# Sequence changes at the interface between a nanobody and the bacterial RQC P-site tRNA stabilizing factor

The target was the bacterial RQC P-site tRNA stabilizing factor, a protein of ribosome-associated quality control, and the binder was a nanobody.

Target sequence: MRLDKFLKVSRLLKRRSIASEACSLDRIKVNGLISKAGKQLKPGDIITLRYGEKDMSFKVLIIPEKDVNKEESGNLYEFVDTQS

Starting nanobody sequence: QVQLVESGGGLVQAGGSLRLSCAASERTFSKYNMGWFRQAPGKEREFVAAILSIGNITDYADSVKGRFTISRDNNKNTISLQMNSLKPEDTAVYYCAASDYVVPFFRPEDFDHWGQGTQVTVSS

This is the structural model for those sequences.
């Protein structure tokens, strides 16, 4: 699944366009590397989002085959306490 | 639908302090990413401070860093904004806002729930 779609499907971000914009501004890393919106994700990948001047990281747990409901979306990842 | 109610606004002299509070109506309050925005007369609504649900990660607009502190009390379903060393340019209506999503850009369009606002006036 593309990085931008996962961020939308997991409900980490409100819209896929927000994910794409953040990628174009180099505000998203996957496994420590600045990543494009089209980056293919796999379970175990660490996504780092720049939030203001701080970072938030999430470990991908499940790559869904289709959109999931709100209650299931939180199961797709786990928050990791990191600041790189 | 969460409802947000601000309180604690008022008139204060420059160099003074105020503490704003925002009460939320919903039991899932701890899951919301929360923020404070402000709007001065004739200006656009601007970001002031945010506190994320995960890890209570905080961030601030450059204009308020070191003077303002955002905090969250999940037992009372409130967030607060401690405003110290107030300046006349801090005069604005202050709004509490909430989002179900991470908000990587500090734009009002990314927040889904808003309070009615509380007036803060800083006299010189």
């Amino acid at each position: 699944m593309r990085l931008d779609k996962f961020l939308k499907v997991s409900r980490l971000l409100k819209r896929r366009s927000i994910a794409s914009e953040a990628c174009s501004l180099d505000r998203i890393k996957v496994n420590g590397l600045i990543s494009k919106a089209g980056k293919q994700l796999k379970p175990g990948d660490i996504i780092t989002l720049r939030y203001g001047e701080k970072d938030m990281s999430f470990k991908v747990l499940i790559i869904p085959e289709k959109d999931v409901n709100k209650e299931e979306s939180g199961n797709l990842y786990e928050f990791v306490d990191t600041q790189s | 639908q969460v409802q947000l109610v601000e309180s604690g606004g008022g008139l204060v002299q420059a160099g003074g302090s105020l503490r704003l509070s925002c009460a939320a109506s919903e039991r899932t309050f701890s899951k919301y990413n929360m923020g404070w925005f402000r709007q001065a007369p004739g200006k656009e609504r601007e970001f002031v401070a945010a506190i994320l649900s995960i890890g209570n990660i905080t961030d601030y607009a450059d204009s308020v860093k070191g003077r303002f502190t955002i905090s969250r009390d999940n037992n009372k379903n409130t967030i607060s904004l401690q405003m110290n060393s107030l300046k006349p340019e801090d005069t604005a209506v202050y709004y509490c806002a909430a989002s179900d999503y991470v908000v990587p850009f500090f734009r009002p369009e990314d927040f889904d729930h808003w309070g009615q606002g509380t007036q803060v006036t800083v006299s010189s």

All structures and binding outcomes described here were computed from predicted interfaces; none has been measured.

The site on the target combined a greasy patch with many charges. Its helices supplied I18, E21, A22, L25 and K70, its strands L49, Y51, K54, D55, M56 and F79, and its loops R11 to R15 and R27. In the starting model, CDR2 of the nanobody lay along the strands through L52, I54 and I57. CDR3 reached the helices and loops: F105 sat among the target's I18, E21, A22, L25 and R27, while V102 paired backbone to backbone with the target's L12. Salt bridges joined the binder's D100, R107 and D112 to the target's K70, E21 and K14, and its framework K65 to E53.

Each variant was compared with the best design so far, called the template.

## I57P

I57, in CDR2 of the binder, rested against the target's K54 and M56. The substitution put proline in its place. Against the target, the I57P variant was predicted to perform on par with the template, which was kept. P57 made only light contact with the target's Y51, but the neighbouring I54 of the binder gained contact with M56. That new hydrophobic contact may have offset the loss.

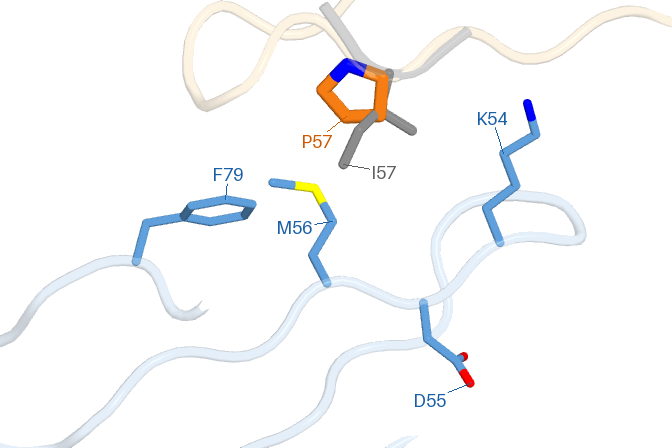
Close-up of I57P, with the old side chain in gray, the new one in orange and the target's K54, D55, M56 and F79 in blue. Dashes in these pictures mark polar contacts in a single prediction; the description keeps to bonds found in a majority of the models.

## F106V

F106, in CDR3, lay against the target's Y51 and G52. Valine kept the position hydrophobic but removed the aromatic ring. The predicted grip of the F106V variant on the target neither tightened nor loosened, and the template stayed as it was. V106 only grazed Y51, so the ring's contacts probably contributed little to binding.

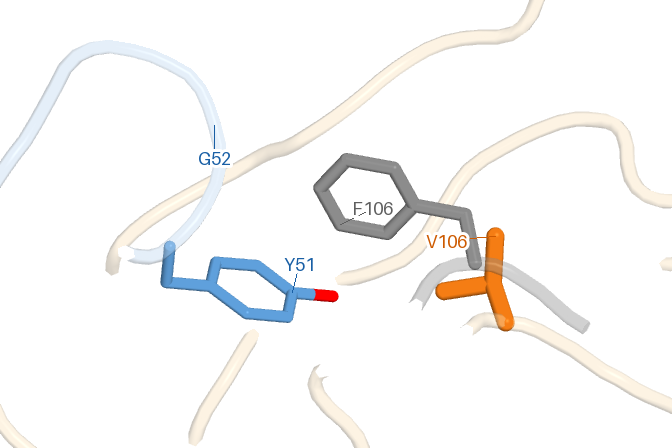
Close-up of F106V beside the target's Y51 and G52.

## Y101A

Y101, in CDR3, spread over the target's R11, L13 and K14. Alanine cut the side chain back to a single methyl group. In this model, Y101A appeared to leave the binder worse at binding the target, and the template was retained. The model could not place A101 reliably against the target. The likely reason is size: alanine is too small to replace the broad contact that tyrosine made with this mixed greasy and basic surface.

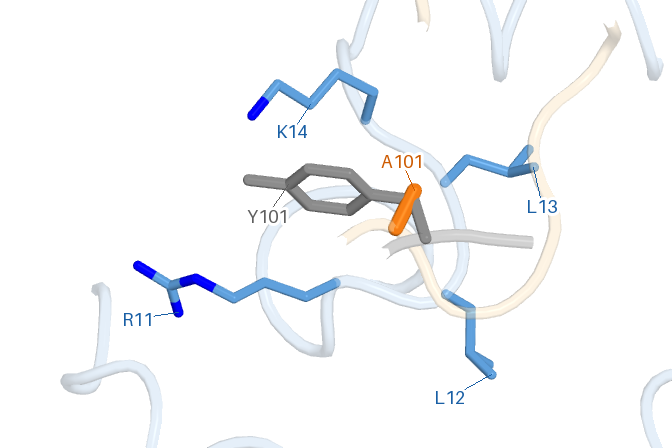
Close-up of Y101A beside the target's R11, L12, L13 and K14.

## F106Y

The template still carried F106 against the target's Y51 and G52. Here tyrosine replaced it, keeping the ring and adding a hydroxyl. Predicted affinity after F106Y stood level with that of the template, which did not change. Y106 touched Y51 only lightly, and the binder's I57 lost its contact with M56. Like valine, tyrosine was tolerated, which again suggests that this position was not demanding.

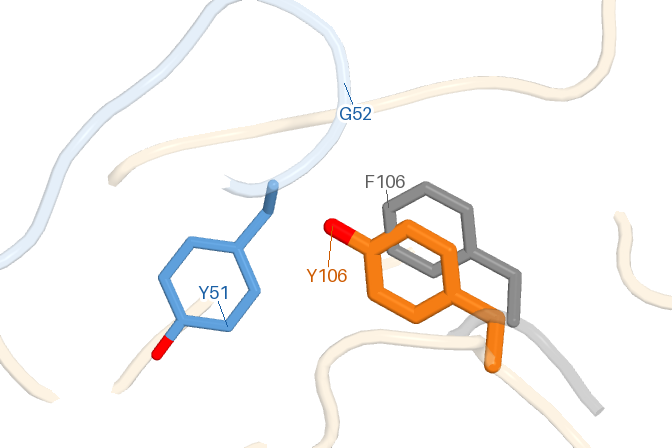
Close-up of F106Y beside the target's Y51 and G52.

## D100W

D100, in CDR3, formed a salt bridge with the target's K70. Tryptophan exchanged that negative charge for a large aromatic surface. The interface with the target after D100W was predicted to be plausibly as stable as before, and the template was kept. W100 still lay against K70. Contact between the ring and the lysine may have made up for the lost ion pair.

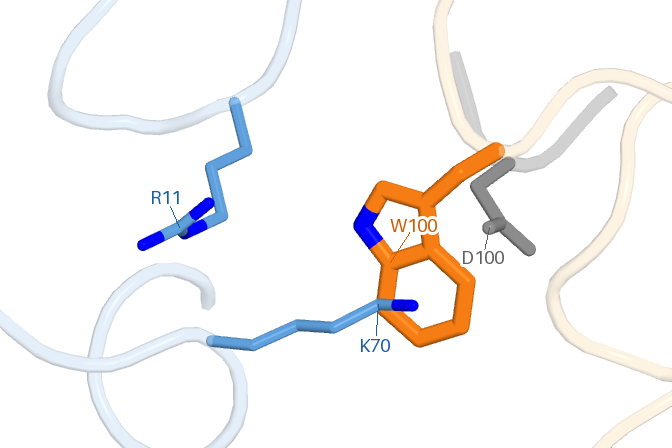
Close-up of D100W beside the target's R11 and K70.

## F105W

F105, in CDR3, was the binder's most deeply engaged aromatic residue, touching the target's I18, E21, A22, L25 and R27. Tryptophan preserved the aromatic character but enlarged the side chain. Against the target, the F105W variant was predicted to perform worse than the template, which remained in use. W105 had no dependable position in the model. The larger ring system was probably too big for the space that phenylalanine had filled.

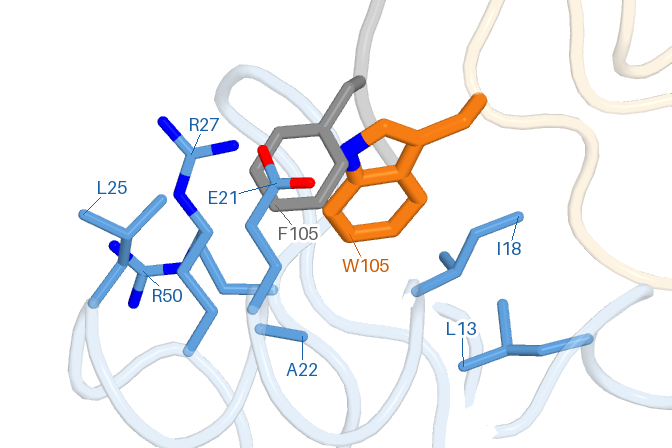
Close-up of F105W beside the target's L13, I18, E21, A22, L25, R27 and R50.

## D59G

D59, at the end of CDR2, had light contact with the target's Y51, G52 and E53. Glycine removed both its side chain and its negative charge. The grip of the D59G variant on the target was predicted to tighten by a large margin, and G59 was carried into the template. Only a slight contact with Y51 remained, so the gain did not come from added contact at this position. Relief of repulsion between D59 and the target's acidic E53 is a plausible cause.

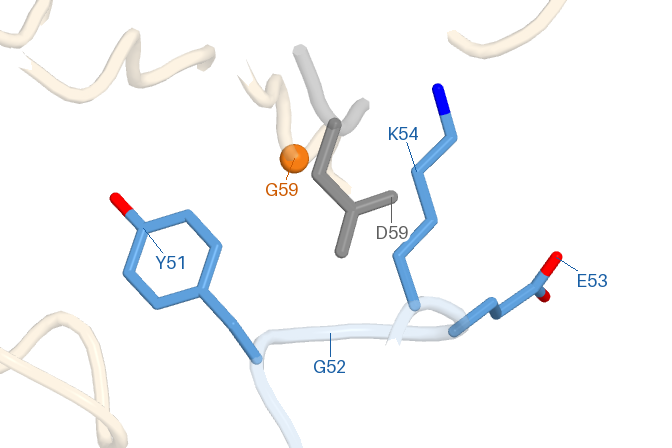
Close-up of D59G beside the target's Y51, G52, E53 and K54.

## I57L

In the new template, the binder's I57 touched the target's K54 and F79. Leucine has the same number of carbons, branched differently. In this model, I57L appeared to leave the binder worse at binding the target, and the template was not altered. L57 met Y51 and K54 but no longer F79. The altered side-chain shape may have suited the site less well, although the contacts do not show why leucine should cost more than proline had in the earlier template.

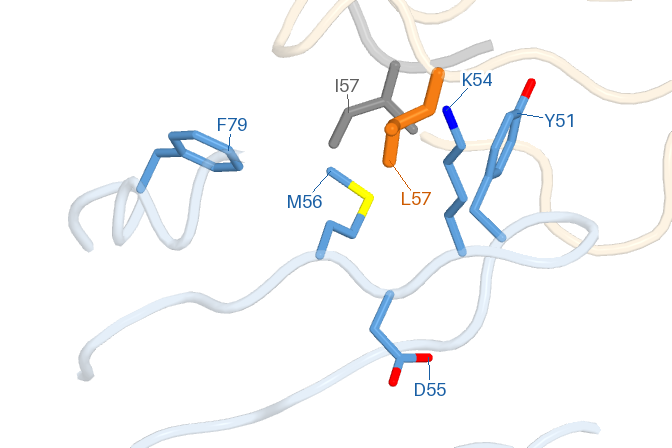
Close-up of I57L beside the target's Y51, K54, D55, M56 and F79.

## D112E

D112, near the end of CDR3, made a salt bridge with the target's K14. Glutamate kept the charge on a side chain one carbon longer. Predicted affinity after D112E stood above that of the template, and E112 was carried forward. The salt bridge persisted, and the binder's Y101 gained contact with the target's L12. The extra length may have let the acid meet K14 more comfortably.

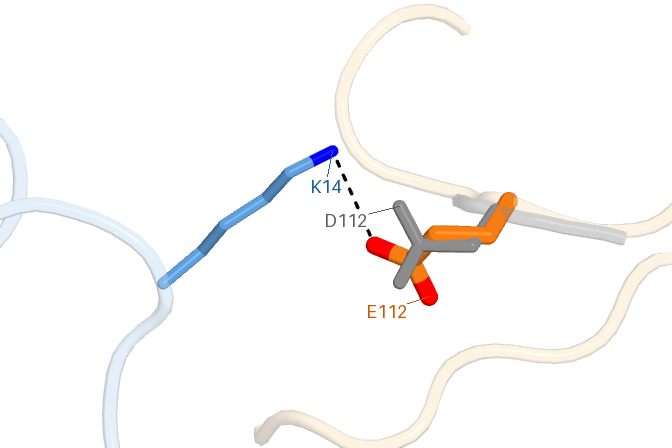
Close-up of D112E beside the target's K14.

## G59L

G59, inherited from the earlier substitution, only brushed the target's Y51. Leucine introduced a bulky hydrophobic side chain there. The interface with the target after G59L was predicted to be plausibly far less stable, so the template kept its glycine. L59 did reach Y51, and the backbone of the binder's V103 gained a hydrogen bond to Y51. Elsewhere, however, I57 lost F79 and K65 lost its salt bridge with E53. Leucine carries no charge, so its bulk is the likelier problem.

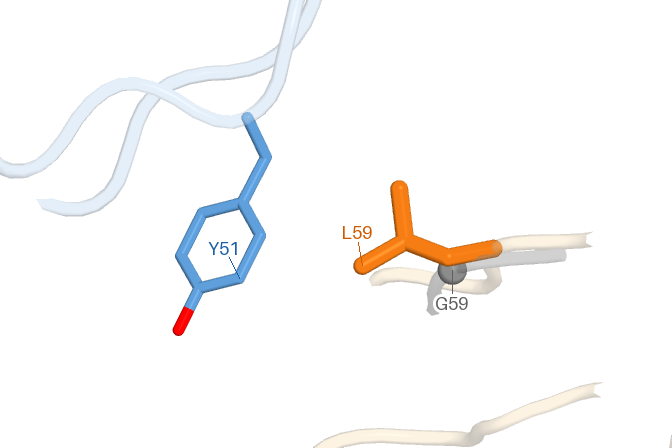
Close-up of G59L beside the target's Y51.

## D110L

D110, in CDR3, formed a salt bridge with the target's R15 in the current template. Leucine replaced its charge with a greasy side chain. Against the target, the D110L variant was predicted to perform far worse than the template, which was retained. L110 settled against I18, while the binder's I57 lost F79 and its V102 lost L13. The new hydrophobic contact probably could not repay the loss of an acid facing a basic residue.

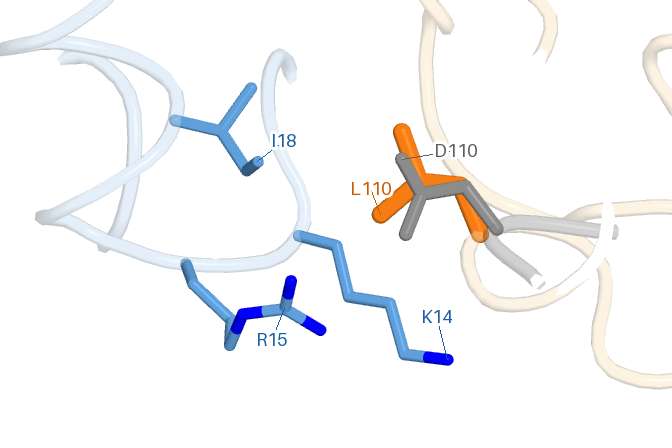
Close-up of D110L beside the target's K14, R15 and I18.

## T58F

T58, in CDR2, had slight contact with the target's Y51 and K54. Phenylalanine made the position large and aromatic. The predicted grip of the T58F variant on the target neither tightened nor loosened, and the template stood. F58 of the binder lay more fully against K54, but this added surface apparently brought no net benefit.

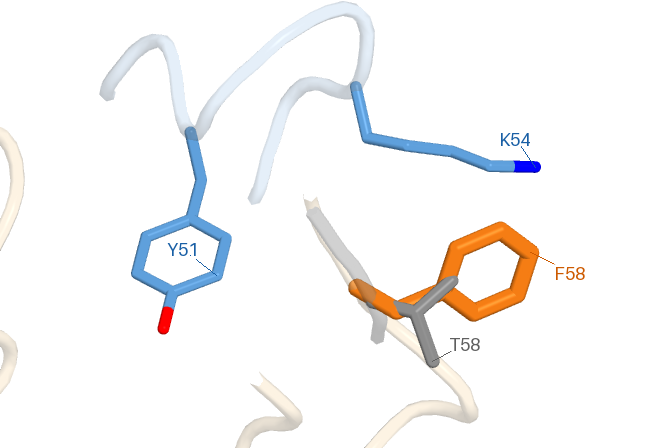
Close-up of T58F beside the target's Y51 and K54.

## F106Y and D110Y

Two CDR3 residues changed together. F106 rested on the target's Y51 and G52, and D110 was paired with R15; both became tyrosine. In this model, F106Y with D110Y appeared to leave the binder far worse at binding the target, and neither substitution was kept. Neither new tyrosine could be placed reliably. F106Y alone had been neutral in an earlier template, so the loss of the acid at 110 is the likelier cause, though the pair does not prove it.

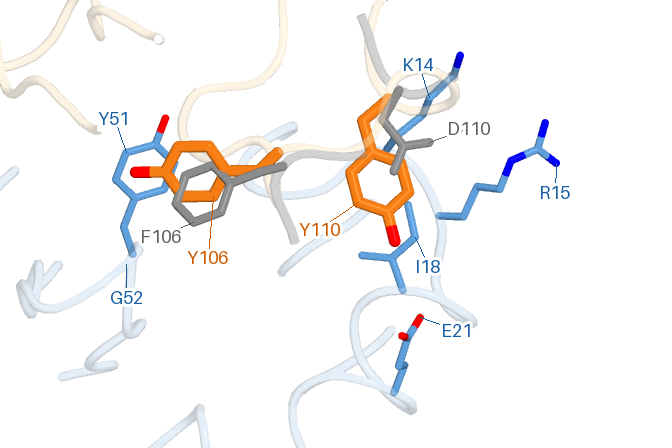
Close-up of F106Y and D110Y beside the target's K14, R15, I18, E21, Y51 and G52.

## A50F and I51F

A50 and I51, at the start of CDR2, each had only slight contact with the target's Y51. Both were replaced by phenylalanine. Predicted affinity after A50F with I51F stood far below that of the template, which was left unchanged. F50 came to rest on Y51, whereas F51 found no lasting contact, and the binder's I57 lost F79. Two added rings may have crowded the loop, but the separate effects remain unknown.

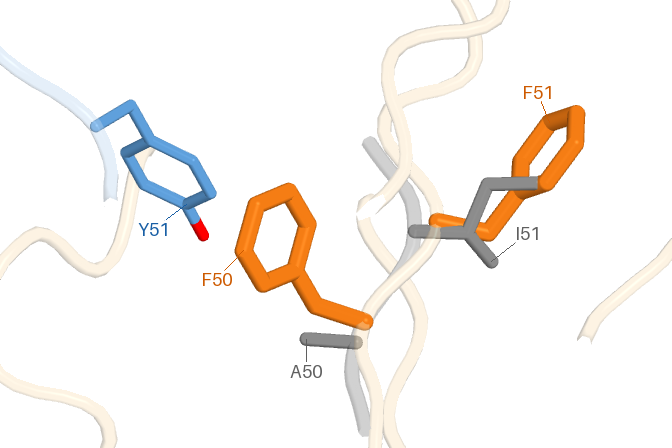
Close-up of A50F and I51F beside the target's Y51.

## V102M

V102, in CDR3, shared a backbone-to-backbone hydrogen bond with the target's L12, while its side chain touched L13, Y51 and M56. Methionine offered a longer, more flexible hydrophobic chain. The interface with the target after V102M was predicted to be plausibly far less stable, and V102 stayed in the template. The backbone bond survived, and M102 reached L12 and L49 but lost L13. In CDR2, L52 lost M56 and I57 lost F79. The longer side chain may have disturbed a closely fitted region.

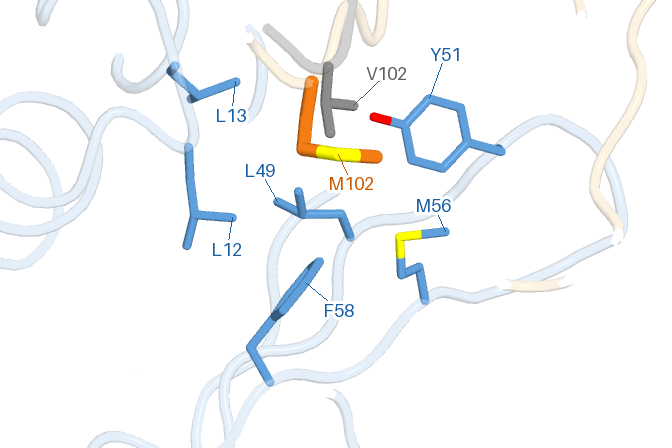
Close-up of V102M beside the target's L12, L13, L49, Y51, M56 and F58.

## L52T and I54V

The last variant altered two CDR2 residues at once. L52 touched the target's Y51 and M56, and I54 touched F79; they became threonine and valine, both smaller. Against the target, the L52T and I54V variant was predicted to perform better than the template, and both substitutions were adopted. T52 and V54 kept the same partners, while the binder's V102 lost L13. These contacts do not explain the gain, nor can it be assigned to either residue.

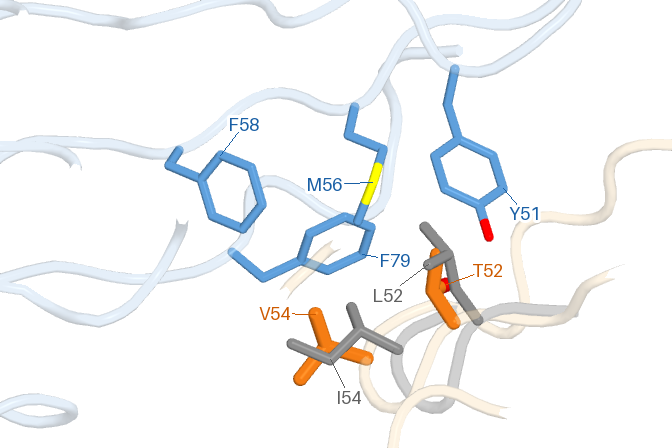
Close-up of L52T and I54V beside the target's Y51, M56, F58 and F79.

## The final design

The best design overall combined D59G, D112E, L52T and I54V, and was predicted to bind far better than the starting nanobody.

Final nanobody sequence: QVQLVESGGGLVQAGGSLRLSCAASERTFSKYNMGWFRQAPGKEREFVAAITSVGNITGYADSVKGRFTISRDNNKNTISLQMNSLKPEDTAVYYCAASDYVVPFFRPEDFEHWGQGTQVTVSS

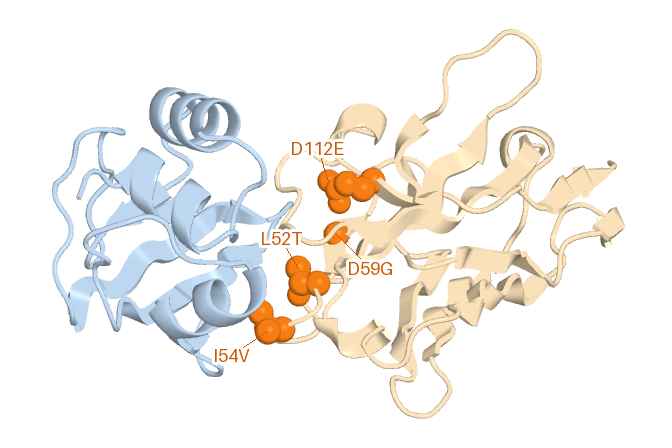
The whole final complex, with the target in pale blue, the binder in pale orange and the side chains that differ from the start as orange spheres.

## What this target wants from a binder

The predictions favor a CDR3 that matches the target's basic and greasy surfaces residue by residue. Position 101 wants a broad side chain such as tyrosine over R11, L13 and K14, and position 105 a phenylalanine, not the larger tryptophan, among the helix residues. Position 102 favors compact valine over methionine. An acid is favored at 110, opposite R15, and glutamate over aspartate at 112, opposite K14. Positions 100 and 106 appear more forgiving.

Along the strands, the predictions favor modest side chains. Threonine at 52 and valine at 54 did well as a pair, and isoleucine at 57 was preferred to leucine. Position 59 is best left as glycine: an acid there sits near the target's E53, and leucine was strongly disfavored. Large aromatic residues at 50 and 51 together are also best avoided, although one at 58 was tolerated. The binder's K65 and R107, which pair with the target's E53 and E21, were never varied, so their importance remains an expectation from charge alone.